Minibinder design against a Crinkler family protein

The target was a Crinkler (CRN) family protein from Saprolegniaceae, possibly a single domain of it.

Target sequence: MTSVFHLDKDANQIYLEPNAGGRSVVSEALSMQYMHEVFGADNVVTEMKIHYWNENWKKVDYLCTIAKERIAVSVTRAMKFPNPNAWKSDDAIKLLRKKLNGLVIARAGVCKDQRYTKSILHIWCQTKDIALSIQSAYKFVVEELDIVENVFLVLTIASAEQCIFFDDLSCIAP

Starting binder sequence: MRAEEHFEELVEAAEEARRSSESAAEARRRARRLLALAIRSSSSRRNPIYVELPISPDFRAILILR

Every structure and binding change described here was predicted by computation, not observed.

Trial 1. We begin with the binder's arginine 32 to alanine, arginine 45 to aspartate and isoleucine 55 to valine. Against the starting design, our first running best, this variant ranked far lower for predicted binding. From the second helix, Arg32 had hydrogen-bonded to the target's backbone at Glu37 and Val38 and rested on Phe39. Alanine lost those bonds, a plausible cost, though Val55 also barely reached the target's Tyr34. Loop position 45 made no lasting contact either way.

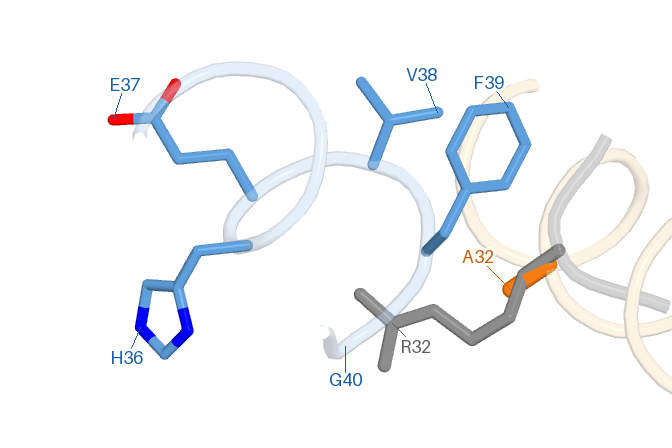
Arginine 32 to alanine near target Glu37, Val38 and Phe39, with the old side chain gray, the new one orange and target residues blue. Each close-up shows one of several predicted models, with close polar atoms joined by dashes; some don't hold up in repeat predictions, and the text doesn't count them.

Trial 2. Next came phenylalanine 59 to leucine and arginine 66 to asparagine. The modelled grip was much looser. Phe59, on the binder's second strand, had occupied a largely hydrophobic pocket, where the smaller leucine kept the target's Tyr34, Thr156 and Ala158 but lost Phe5, Trp124, Glu161 and Ile164. At the binder's tail, Asn66 gave up arginine's hydrogen bonds to the target backbone. Either loss could have mattered.

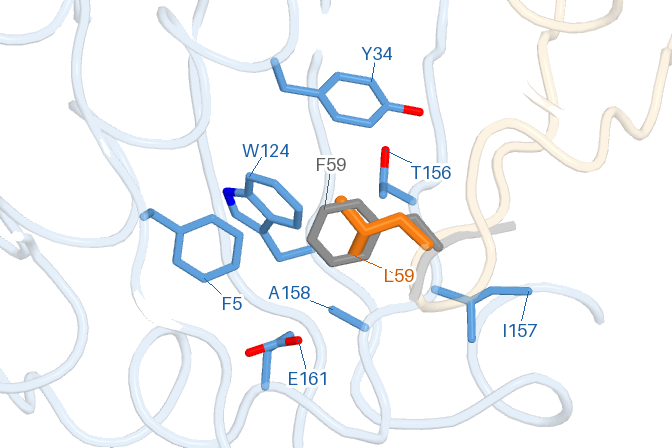
Phenylalanine 59 to leucine among target Phe5, Tyr34 and Trp124.

Trial 3. With alanine 36 to leucine and isoleucine 39 to lysine, predicted affinity fell sharply. On the second helix, Ala36 had only grazed the target, while Ile39 had nestled against its Ile66, Ile71, Phe152 and their neighbors. The variant could not be placed reliably, so there were no new contacts to read, but a charge probably suited that greasy patch poorly.

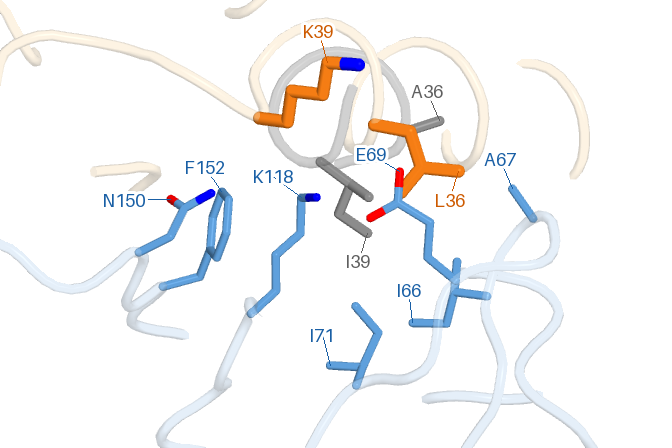
Isoleucine 39 to lysine and alanine 36 to leucine near target Ile66, Ile71 and Phe152.

Trial 4. Arginine 28 to glutamine, serine 43 to glutamate and leucine 63 to arginine were together predicted to bind far worse than the running best. No dependable complex emerged. Arg28 and Ser43 had been marginal at the interface, whereas Leu63, on the second strand, had lain against the target's Phe39 and Val154. Losing that hydrophobic fit was the likeliest problem.

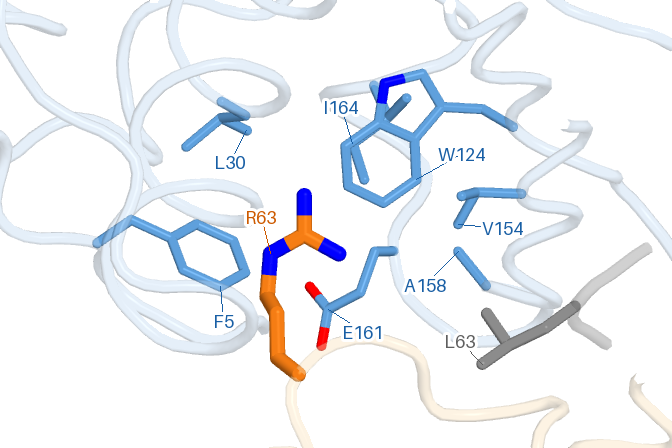
Leucine 63 to arginine, overlaid on the earlier pose, with target Phe5, Trp124 and Val154.

Trial 5. Arginine 40 to alanine with arginine 60 to tryptophan was, in the modelled complex, a strongly affinity-reducing change. On the second strand, Trp60 kept the backbone bond to the target's Ile157 and replaced a like-charge encounter with Lys128 by packing. Helical position 40 hardly engaged the target. The binder's Ile39 and Ile55 each lost a contact, but the contacts did not explain so large a drop.

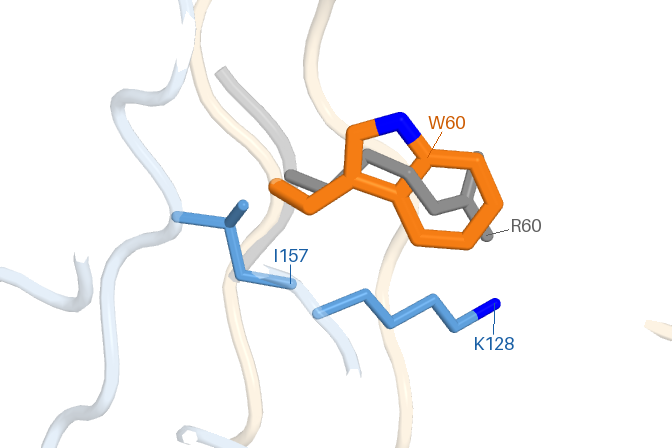
Arginine 60 to tryptophan beside target Lys128 and Ile157.

Trial 6. Changing glutamate 52 to glutamine and phenylalanine 59 to tryptophan gave a variant ranked far below the running best for predicted binding. Its position on the target was uncertain. Glu52, on the first strand, had formed a salt bridge with the target's Lys128, which neutral glutamine could not replace. Tryptophan may also have been too bulky for the pocket around Phe59.

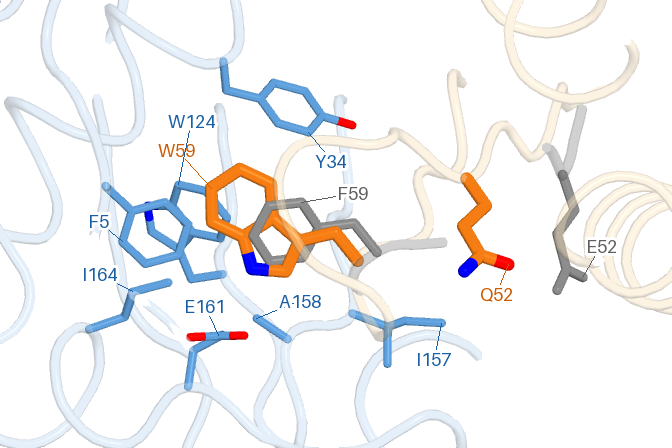
Phenylalanine 59 to tryptophan and glutamate 52 to glutamine, with target Phe5, Tyr34 and Trp124.

Trial 7. After glutamate 52 to aspartate and alanine 61 to lysine, the computed grip was far looser, and the docking was unreliable. Aspartate kept the charge but perhaps lacked the reach for the target's Lys128. Alternatively, lysine may have crowded the second strand where Ala61 had just brushed the target's Tyr34 and Leu155.

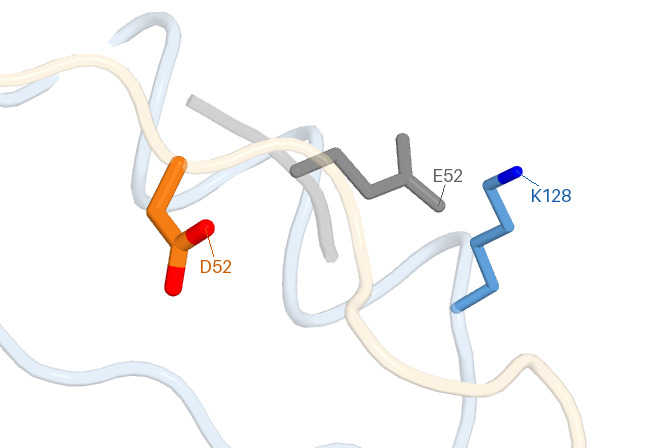
Glutamate 52 to aspartate, overlaid on the earlier pose, beside target Lys128.

Trial 8. For arginine 32 to tyrosine, serine 44 to histidine and tyrosine 50 to arginine, predicted affinity dropped steeply. No trustworthy arrangement was found. Tyrosine probably could not reproduce Arg32's bonds to the target backbone. But first-strand Tyr50, which had leaned on the target's Gln135, changed too, as did the peripheral loop residue Ser44.

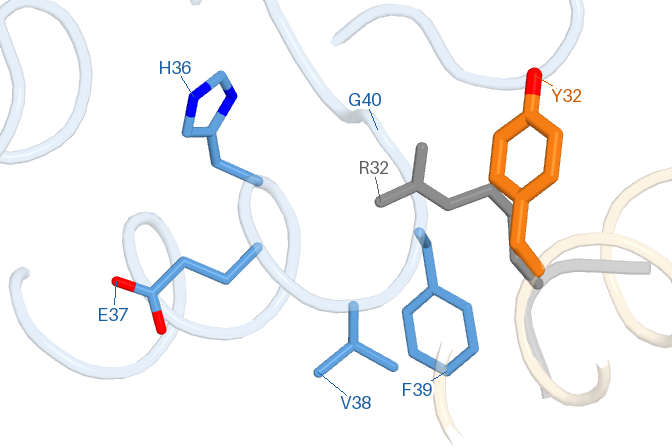
Arginine 32 to tyrosine near target Glu37, Val38 and Phe39.

Trial 9. The variant with arginine 32 to asparagine and leucine 63 to valine was expected to bind much worse than the running best. It had no convincing placement. Both original residues had touched the target's Phe39, and both replacements were shorter, so that patch may have been left poorly covered.

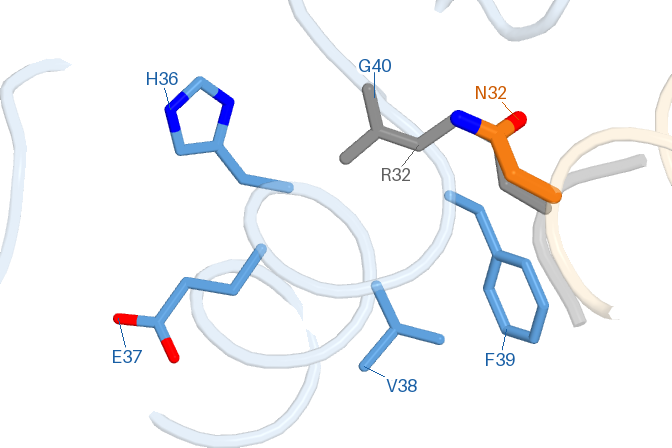
Arginine 32 to asparagine near target Glu37, Val38 and Phe39.

Trial 10. Isoleucine 62 to asparagine with leucine 63 to valine proved strongly affinity-reducing in the model, leaving the binding geometry unresolved. Ile62 had paired backbone to backbone with the target's Leu155 and lain against it, joining the binder's second strand to the target's sheet. Asparagine is polar and less suited to strands, and may have disturbed that pairing, although Val63 remained a suspect.

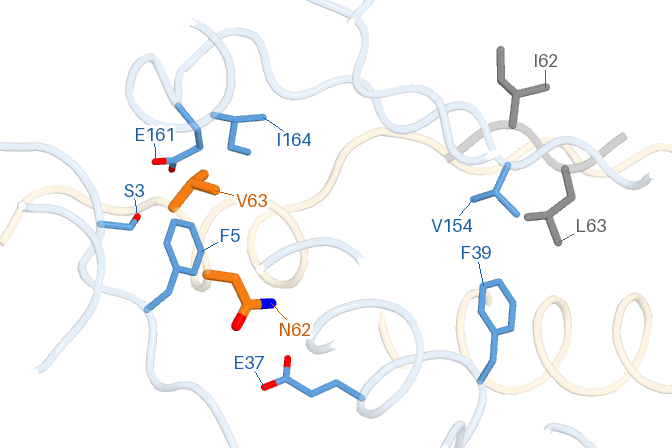
Isoleucine 62 to asparagine and leucine 63 to valine, overlaid on the earlier pose, with target Phe39 and Val154.

Trial 11. Isoleucine 39 to asparagine, isoleucine 55 to methionine and leucine 63 to alanine ranked far beneath the running best in computed binding. The complex could not be modelled with confidence. Positions 39 and 63 both lost hydrophobic bulk, presumably weakening the helix and strand contacts together. The effect of first-strand Met55, where isoleucine had met the target's Tyr34, could not be separated.

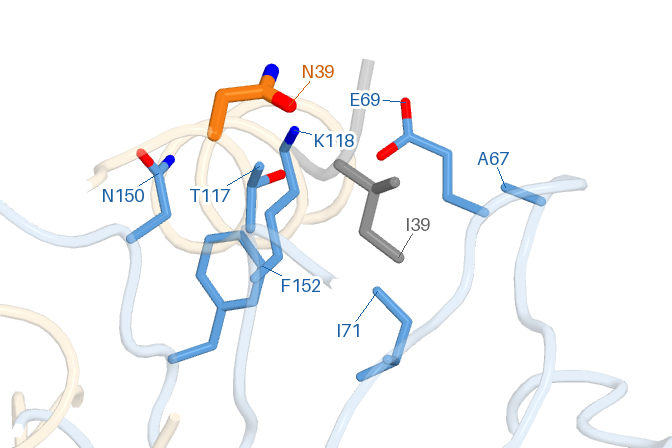
Isoleucine 39 to asparagine, overlaid on the earlier pose, near target Ile71, Lys118 and Phe152.

Trial 12. With arginine 40 to lysine, isoleucine 62 to lysine and leucine 65 to isoleucine, the predicted hold was much looser, and no credible binding mode appeared. Arg40 had made no lasting contact. Lys62, like asparagine before it, brought polarity to a position beside the target's Leu155, while Ile65 reshaped a second-strand side chain that had rested on Phe152. Either might have been responsible.

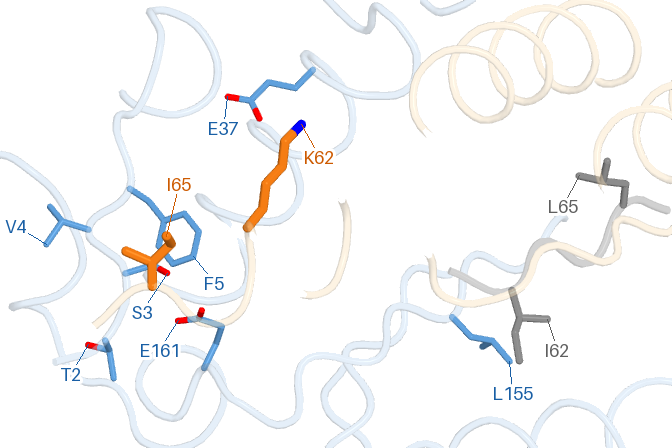
Isoleucine 62 to lysine and leucine 65 to isoleucine, overlaid on the earlier pose, with target Phe5 and Leu155.

Trial 13. For glutamate 8 to arginine, arginine 45 to aspartate and aspartate 58 to histidine, predicted affinity went down. In the loop between the strands, Asp58 had sat near the target's like-charged Glu161, and histidine instead hydrogen-bonded to Glu161 and Ser3. That looked favorable, and positions 8 and 45 had no lasting contact before or after. The binder's Ile39 lost the target's Lys118 and Ile55 lost Tyr34, but the cause stayed unclear.

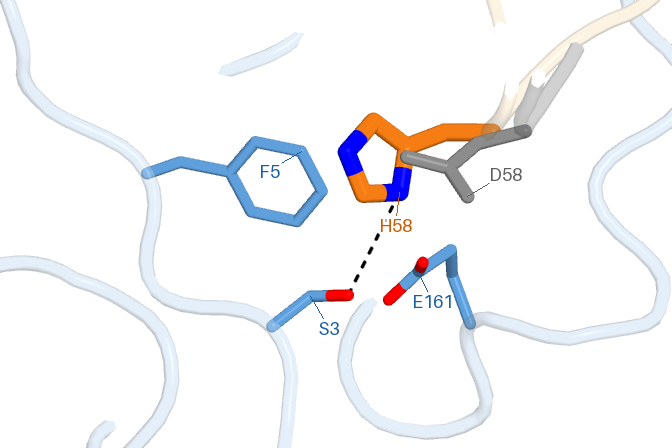
Aspartate 58 to histidine beside target Ser3, Phe5 and Glu161.

Trial 14. Tyrosine 50 to isoleucine with isoleucine 55 to valine was predicted to bind better than the running best. On the first strand, Ile50 retained the contact with the target's Gln135, and Val55 touched Val38 as well as Tyr34, although the binder's Asn47 lost its bond to Lys139. Branched, strand-favoring residues may have fitted more snugly, but neither was tested alone, and Val55 had sat differently in trial 1. Both mutations were carried forward.

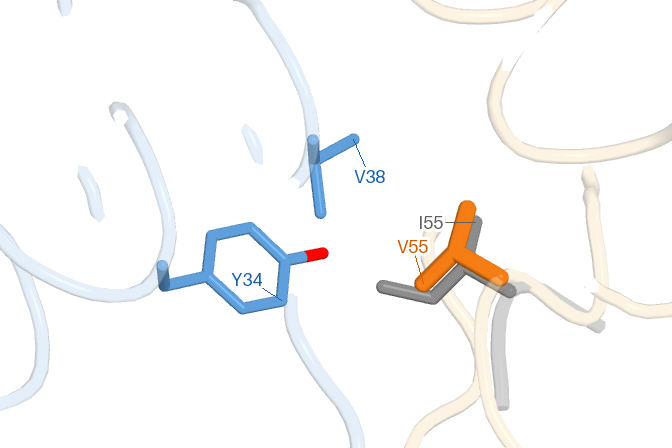
Isoleucine 55 to valine beside target Tyr34 and Val38.

Trial 15. On this new running best, isoleucine 50 to histidine, valine 55 to threonine and alanine 61 to arginine made a strongly affinity-reducing combination in the model. The variant found no reliable position. Polar groups replaced hydrophobic contacts with the target's Gln135, Tyr34 and Val38, and arginine, like lysine earlier, may have been too large for position 61.

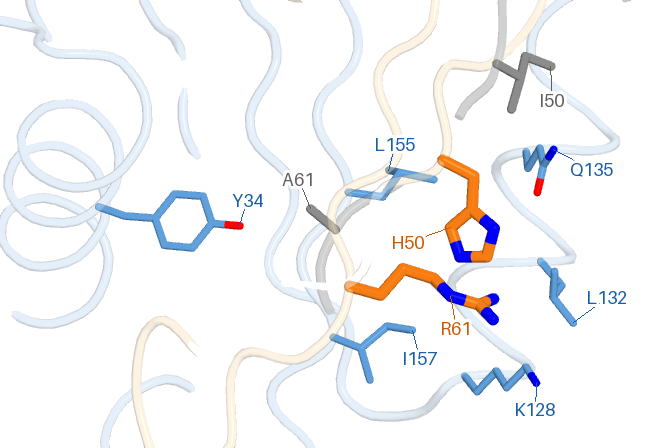
Alanine 61 to arginine and isoleucine 50 to histidine near target Tyr34, Gln135 and Leu155.

Trial 16. Isoleucine 50 to valine, glutamate 52 to lysine and arginine 60 to histidine ranked far behind the running best for predicted binding. Val50 still met the target's Gln135, and His60 kept the backbone bond to Ile157 but lost its packing there. Lys52 turned the salt bridge with Lys128 into a meeting of like charges, probably the most damaging change.

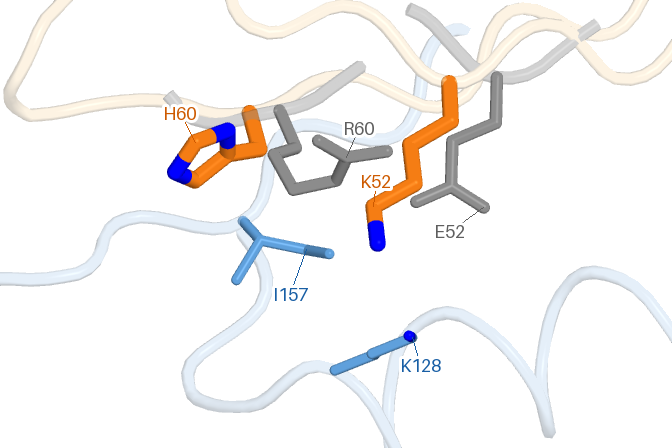
Arginine 60 to histidine and glutamate 52 to lysine beside target Lys128 and Ile157.

Trial 17. With alanine 3 to arginine, proline 48 to tyrosine and aspartate 58 to histidine, the modelled grip tightened. Arg3 gave the first helix a new salt bridge to the target's Glu149, and loop residue Tyr48 kept proline's contact with Tyr138. His58 bonded to the target's Ser3 and Glu161 and now also lay against Phe5, while the binder's Ser43 engaged Glu149 and Asn150. Since His58 had also featured in the setback of trial 13, the credit belonged to the combination, which became the running best.

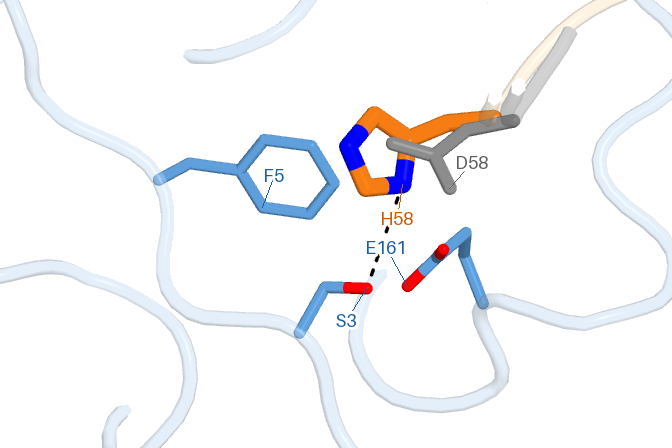
Aspartate 58 to histidine beside target Ser3, Phe5 and Glu161.

Trial 18. Serine 44 to arginine with isoleucine 64 to valine lowered predicted affinity. Arg44 merely skimmed the target's Val148, and second-strand Val64 preserved the contacts with Tyr138 and Leu153. However, the binder's Ser43 lost its contact with Glu149 and its bond to the Asn150 backbone, and Ile39 lost a bond to Lys118, suggesting an indirect cost around the loop.

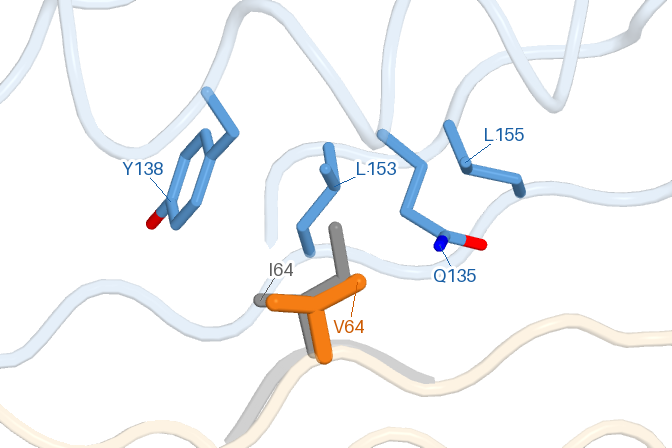
Isoleucine 64 to valine near target Tyr138 and Leu153.

The best design overall came from trial 17. It carried Arg3, Tyr48, Ile50, Val55 and His58, had a confidently modelled interface, and was predicted to bind better than the start.

Final binder sequence: MRREEHFEELVEAAEEARRSSESAAEARRRARRLLALAIRSSSSRRNYIIVELPVSPHFRAILILR

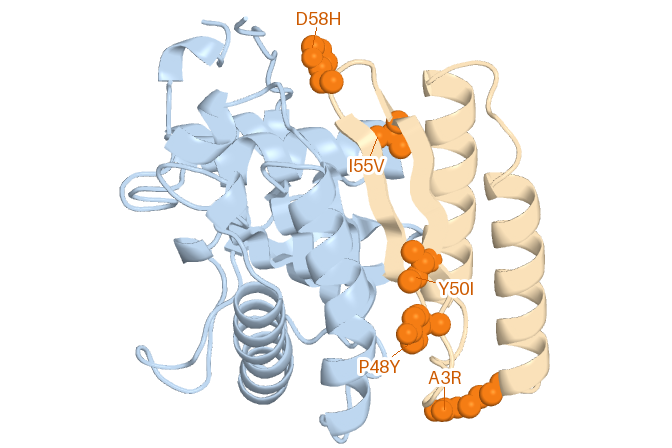
The final complex, with the target pale blue, the binder pale orange and the changed side chains as orange spheres.

So what did this target want? Because mutations always came in groups, these preferences remained inferences. The predictions favored a binder strand paired through positions 60, 62 and 64 with the target's Ile157, Leu155 and Leu153. They favored phenylalanine at 59 for the pocket, hydrophobic Ile62 and Leu63, and a small residue at 61. From the helix, Leu35 and Ile39 covered the target's Ile66 and Phe152, while Arg32 reached its backbone.

Around that core, the predictions favored compact hydrophobic residues at binder positions 50 and 55, and complementary polar partners: Glu52 for the target's Lys128, His58 for Glu161, and Arg3 and Arg45 for Glu149, with which both formed salt bridges in the final model. They argued against polar or charged residues at 39 and 62, shrinking or charging 63, resizing 59, long basic side chains at 61, and giving up Arg32 or Glu52.